Designing a minibinder against alpha-1,3-galactosidase B

Our target is alpha-1,3-galactosidase B from Bacteroides, possibly just one domain of the enzyme. The site is a stretch of strands and loops near the C-terminus of the chain shown. Every structure and outcome here is a computed prediction, and none comes from an assay.

Target sequence: MNDQEAFGIENLTWTPEVYFAYNTIRNNRARGSLFSTPRKTVVEHNLFDHTSGTAILLCGDCNGWYETGSCREVIIRHNRFVNALTNMFQFTNAVISIYPEIPDLAHQVKYFHGGKPGAIQITDNEFETFDLPILYAKSVDGLVFKRNRIHTNTDYKPFHWNQNCFLLEKVNRVEIAE

Starting binder, 69 residues: SISNLDTQQIARDFAKLNDDGEPKVRDEIMEDDRGRRHTVRQEKYRVGREIYVKLIIDGRSILFIFDED

In silico complex, binder last:
Amino acid sequence: MNDQEAFGIENLTWTPEVYFAYNTIRNNRARGSLFSTPRKTVVEHNLFDHTSGTAILLCGDCNGWYETGSCREVIIRHNRFVNALTNMFQFTNAVISIYPEIPDLAHQVKYFHGGKPGAIQITDNEFETFDLPILYAKSVDGLVFKRNRIHTNTDYKPFHWNQNCFLLEKVNRVEIAE
Amino acid sequence: SISNLDTQQIARDFAKLNDDGEPKVRDEIMEDDRGRRHTVRQEKYRVGREIYVKLIIDGRSILFIFDED
Repeated sequence: MNDQEAFGIENLTWTPEVYFAYNTIRNNRARGSLFSTPRKTVVEHNLFDHTSGTAILLCGDCNGWYETGSCREVIIRHNRFVNALTNMFQFTNAVISIYPEIPDLAHQVKYFHGGKPGAIQITDNEFETFDLPILYAKSVDGLVFKRNRIHTNTDYKPFHWNQNCFLLEKVNRVEIAE
Repeated sequence: SISNLDTQQIARDFAKLNDDGEPKVRDEIMEDDRGRRHTVRQEKYRVGREIYVKLIIDGRSILFIFDED
């Protein structure tokens, strides 16, 4: 039995750039991966296969270091996501989930993540899924979702209450296109 | 597939319509930047201080949640 923890980088006193590529994340008990750096993050050419929670979580640290917890430049491209969300865990809002992890963050700033056009780009990925949403985004300025392929299947009974393909809360400069 | 419509602006415009007599569901034909016509179903409702706007375009739904400010 393969019981692997999700790969992620979360260190507020270190803000490295992240390159996460050519990985297979399969049959995880929780989220597939977590990223929370303001430095450039590139996630490409990975297979996320049957993660029980969200495959990718972009989550800000809520400990009062407001600028150090936000994701400011993220590129998610050329990945294949297969049947994420096989169980309901914390942070299982969507196949890709973006939100701040602090209580009153939305009251302190208008948008926690992003800050420029195209700050977070989800492009040229393939999603094969029995459940929705594909993308949940909260408190993001600069979000692009385009040239992705979404294929639905009936491998499992949908688990989530929100069956919208995209769930967008407090977002700005959003582009969703072919 | 999602069309080349400005979905966020469509949702914002629908959210701002006057509450008196305004429809909570509207089907509207809109033309994208390539000249293609789409039926865009717009649905809105209020939950507390938030306004939910759901757009249904080409069989896919996008839910925007706006603050009432």

At the outset, the binder's fourth strand, from Arg60 to Asp67, pairs its backbone with the target between Cys165 and Lys170. Its N-terminal loop and first helix lie along the target's Val171 to Glu178. We compare each mutant with the reference, the best design so far, beginning with this one.

Mutant 1. The way I see it, R36P, S61G and L63F together are a large predicted loss for binding. No reliable pose emerges. In the reference, the binder's Arg36 forms a salt bridge with the target's Glu178, while Ser61 and Leu63 belong to the paired strand. Proline and glycine both tend to destabilize strands, so the fold itself may suffer.

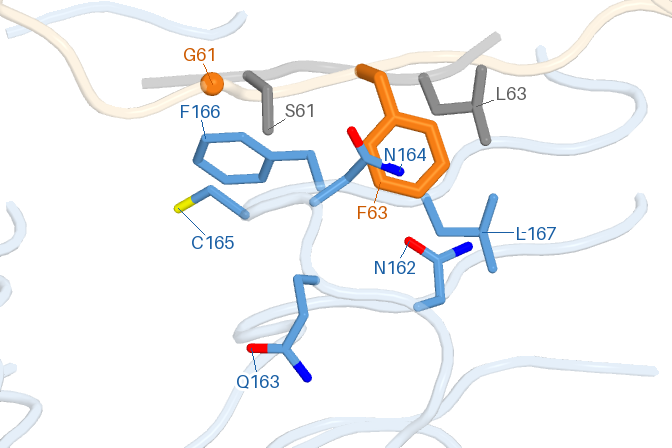
L63F and S61G overlaid on the earlier pose near Asn164, Phe166 and Leu167, with old side chains gray, new ones orange and target residues blue. Each close-up shows one of several predicted models, with close polar atoms joined by dashes; a bond that most other predictions lack is treated as absent in the text.

Mutant 2. With Q8Y and K54Y, the predicted bond with the target is weaker than in the reference. The binder's helix residue Gln8 hydrogen-bonds to the target backbone at Val171, Arg173 and Val174. Tyrosine keeps the Val171 bond and adds one to Asn172, but the binder's Arg12 loses its own bond there. Tyr54, on the third strand, settles against the target's Asn164, apparently without compensating.

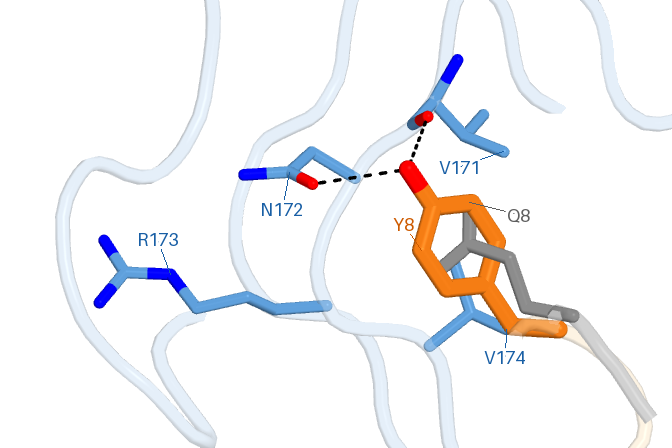
Q8Y beside target residues Val171 to Val174.

Mutant 3. On this prediction, S1D, Q8V and R36K would make binding much weaker. Val8 still touches the target, but its side chain cannot hydrogen-bond. The target's Glu178 loses its bonds to binder positions 1, 2 and 36, and a new salt bridge from Arg60 seems insufficient to replace them.

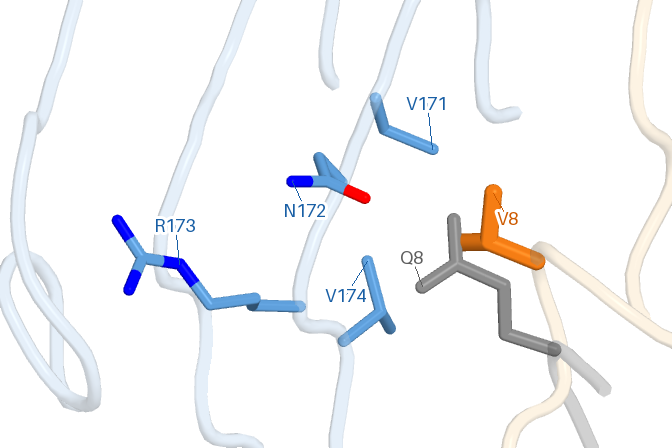
Q8V beside target residues Val171 to Val174.

Mutant 4. It would seem that S1D, N4A and I62H leave predicted affinity far lower. The complex has no dependable pose. In the reference, the binder's Ile62 rests on the target's Phe166, Leu168 and Ile176, a greasy patch where polar histidine may fit poorly. Asp1 could also repel the target's Glu178, whereas Asn4 had little contact to lose.

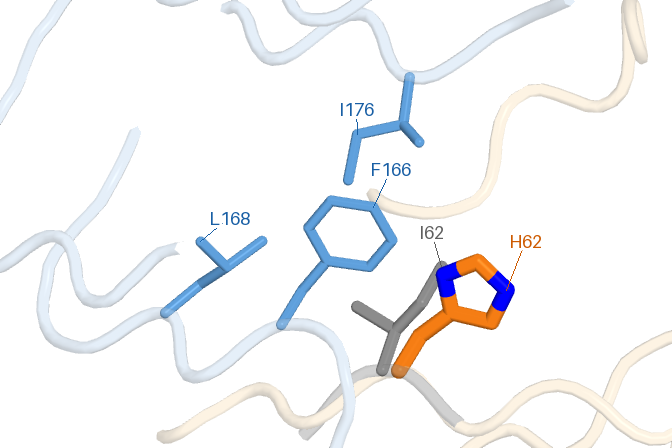
I62H overlaid on the earlier pose near the target's Phe166, Leu168 and Ile176.

Mutant 5. Predicted affinity after I2D, R36K and I62H is greatly reduced. The binder sits differently, with His62 against the target's Ala177, and neither Asp2 nor Lys36 holds a stable contact. Ile2 and Ile62 both covered the target's Phe166 and Ile176, so I suspect the loss of that hydrophobic cover matters.

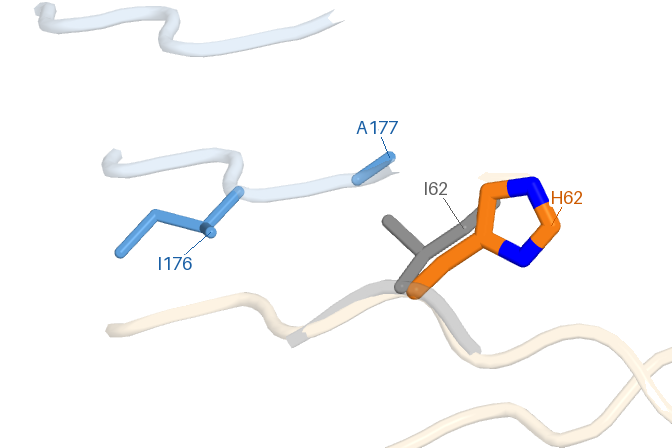
I62H near the target's Ile176 and Ala177, with the old binder overlaid on the new pose.

Mutant 6. The way I see it, N4K, R60I and I65H are a heavy loss for modelled binding. The binder's placement becomes uncertain. Its Arg60 had hydrogen-bonded to the target's Ile150 backbone, and Ile65 had paired with Leu168 and Lys170. Histidine favors strands less than isoleucine does, which could loosen that pairing.

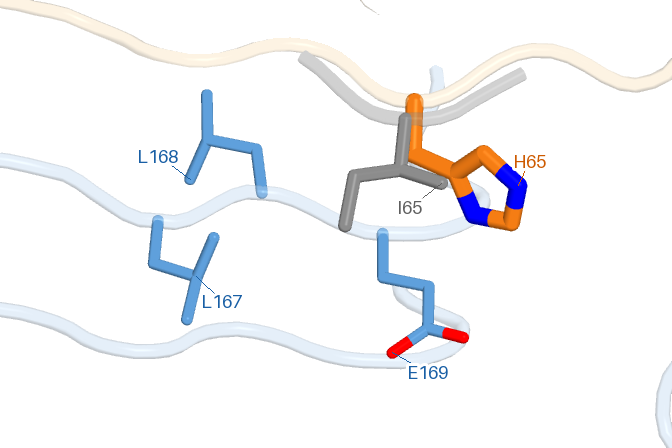
I65H near the target's Leu167, Leu168 and Glu169.

Mutant 7. In the variant with L5T, R36Q and L63K, the computed bond is far weaker than in the reference. No trustworthy pose appears. The binder's Leu5 only grazed the target, so the other edits look more suspect: Gln36 cannot form a salt bridge, and Lys63 brings a charge where leucine lay against the target's Asn164 and Leu167.

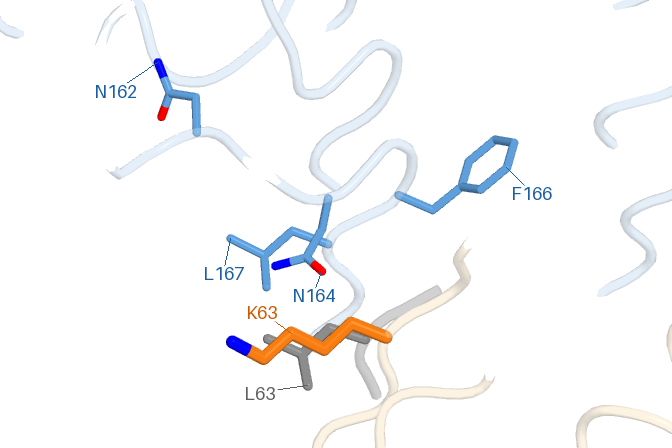
L63K near the target's Asn164, Phe166 and Leu167.

Mutant 8. On this prediction, R12I, S61K and L63F would weaken binding greatly. We get no settled pose. Isoleucine cannot reproduce the hydrogen bond from the binder's Arg12 to the target's Asn172. Both strand edits add bulk near the target's Asn164, where crowding might pry the backbones apart.

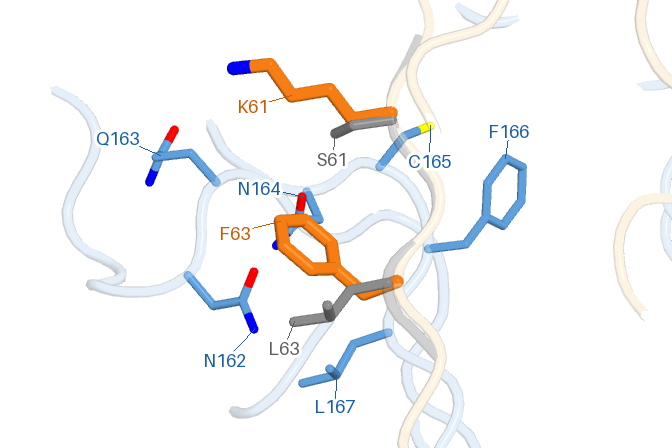
L63F and S61K overlaid on the earlier pose near target residues Asn162 to Leu167.

Mutant 9. It would seem that E50A, L63S and D67E leave expected affinity much lower. The pose is unresolved. Removing the binder's Glu50 should ease repulsion from the target's Glu169, and Glu67 keeps the charge that paired with Lys170. That leaves me suspecting Ser63, which gives up leucine's hydrophobic surface.

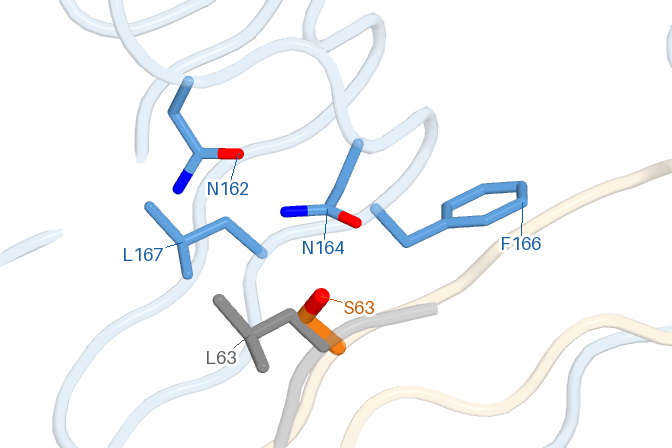
L63S overlaid on the earlier pose near the target's Asn164, Phe166 and Leu167.

Mutant 10. Computed affinity after S3V, K54Y and I65W is sharply reduced. There is no credible pose to inspect. The binder's Ser3 and Lys54 were peripheral, and Tyr54 still allowed docking in mutant 2. Tryptophan may be too large where Ile65 lay against the target's Glu169.

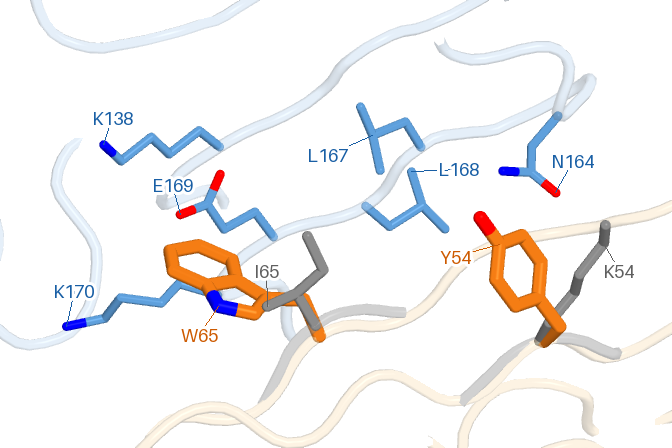
I65W and K54Y overlaid on the earlier pose near the target's Asn164, Glu169 and Lys170.

Mutant 11. The way I see it, L5N and L63A amount to a large loss in predicted binding. The binder finds no clear position. Its Leu5 merely brushed the target's Ile176, while Leu63 sat in the middle of the paired strand. Alanine probably leaves a gap against the target's Leu167, though Asn5 may contribute too.

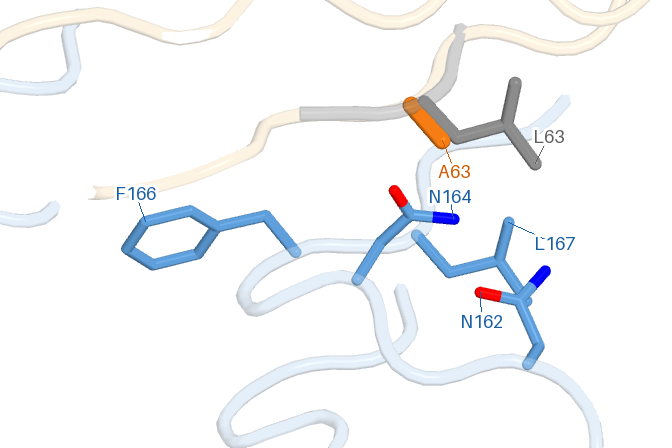
L63A near the target's Asn164, Phe166 and Leu167.

Mutant 12. With I2L, Q8E and R60L, the predicted bond is stronger than in the reference. The binder's Leu2 keeps the target's Phe166 and reaches Phe145, giving up Ile176 and a backbone bond to Glu178. Glu8 retains hydrogen bonds to the backbone of Arg173 and Val174. Leu60 trades arginine's Ile150 contact for Cys165 and Phe166. Fuller burial of the target's aromatic rings is a plausible explanation, though no edit is tested alone. All three carry forward into the new reference.

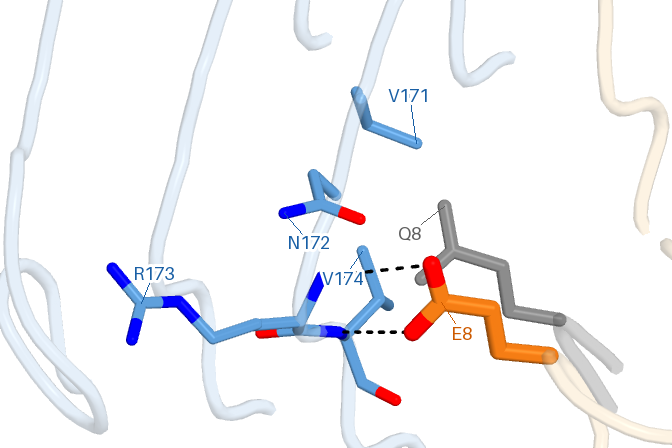
Q8E beside target residues Val171 to Val174.

Mutant 13. On this prediction, L2S, T7L and L63H would make binding far weaker. No convincing pose remains. Serine is too small and polar to replace the binder's Leu2 against the target's Phe145 and Phe166, and His63 puts a polar ring beside Leu167. Either could be responsible, while the helix residue Thr7 was hardly in contact.

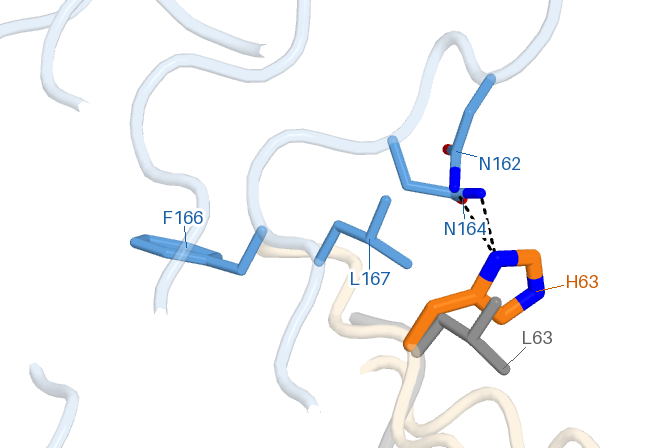
L63H near the target's Asn164, Phe166 and Leu167.

Mutant 14. It would seem that L60M and F64H leave predicted affinity higher. The binder's Met60 keeps leucine's contacts with the target's Cys165 and Phe166, and His64 stays on Leu168 but loses Val171. Meanwhile Glu8 gains contact with the target's Val174, and Ile62 with Leu168. The smaller ring or the flexible methionine may let neighbors settle closer, but the contacts don't tell us which. Both edits join the reference.

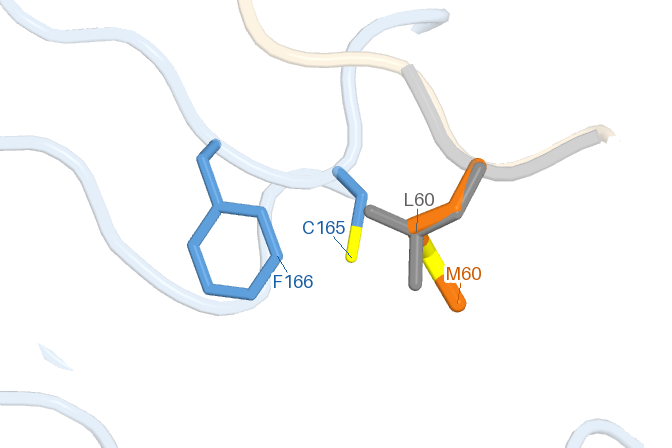
L60M beside the target's Cys165 and Phe166.

Mutant 15. Modelled affinity after E50A and I62G is greatly reduced. The docking is unreliable. Glycine removes the binder's side chain from the target's Phe166, Leu168 and Ile176, and makes the strand floppier. That probably outweighs any relief of the repulsion between the binder's Glu50 and the target's Glu169.

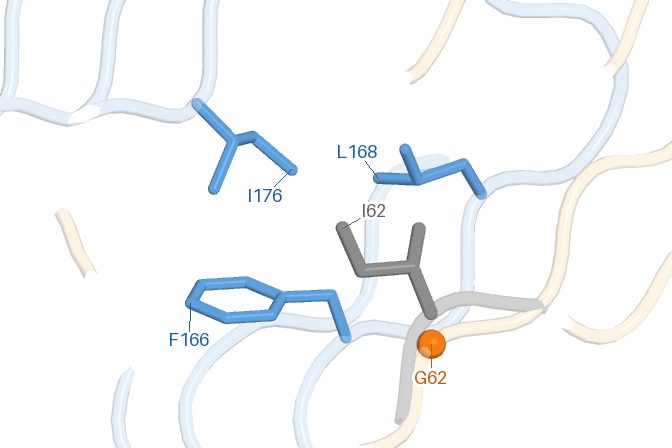
I62G overlaid on the earlier pose near the target's Phe166, Leu168 and Ile176.

Mutant 16. The way I see it, L2I, K54Y and M60E are a major predicted loss for binding. No firm pose is found. Ile2 and Tyr54 have each appeared in binders that docked, so I suspect Glu60, which places a negative charge where methionine covered the target's Cys165 and Phe166.

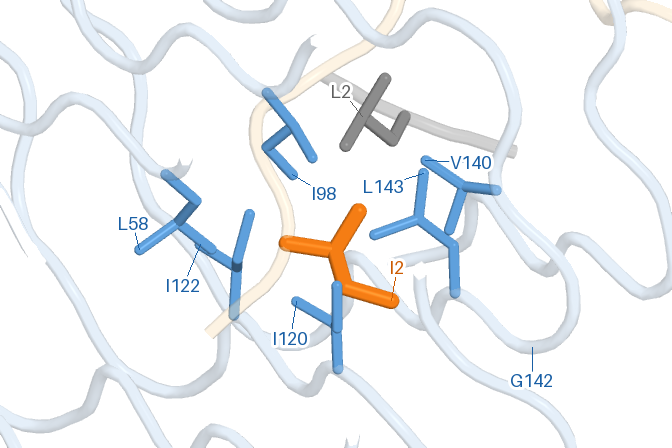
L2I overlaid on the earlier pose, with target residues including Leu58, Ile98, Ile120 and Leu143.

The best design overall is mutant 14, which differs from the start by I2L, Q8E, R60M and F64H. It is predicted to bind far better than the starting binder, with a confidently modelled interface.

Final sequence: SLSNLDTEQIARDFAKLNDDGEPKVRDEIMEDDRGRRHTVRQEKYRVGREIYVKLIIDGMSILHIFDED

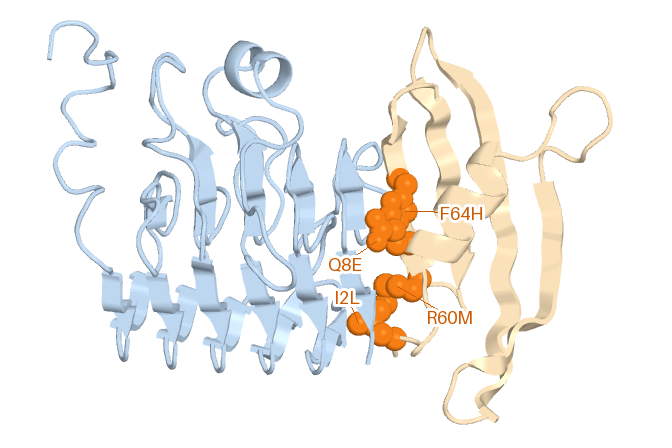
The whole final complex, with the target pale blue, the binder pale orange and side chains that differ from the start as orange spheres.

So what does this target want? The predictions favor a binder strand that pairs with its backbone from Cys165 to Lys170, with a small serine at binder position 61 and aliphatic side chains at Ile62, Leu63 and Ile65. They also favor hydrophobic cover around the target's Phe166, from leucine at binder position 2 and methionine or leucine at 60. Histidine is accommodated at 64.

Around that core, the favored design uses Glu8 and Arg12 to hydrogen-bond with the target from Val171 to Val174. Its Arg34 and Arg36 form salt bridges with the target's Glu178, and its Asp67 with Lys170.

The predictions argue against polar residues at binder positions 2 and 62, tyrosine or valine at 8, negative charge at 60, and replacing Arg36, Ser61, Ile62, Leu63 or Ile65. Because every mutant combines edits, each of these preferences is an inference.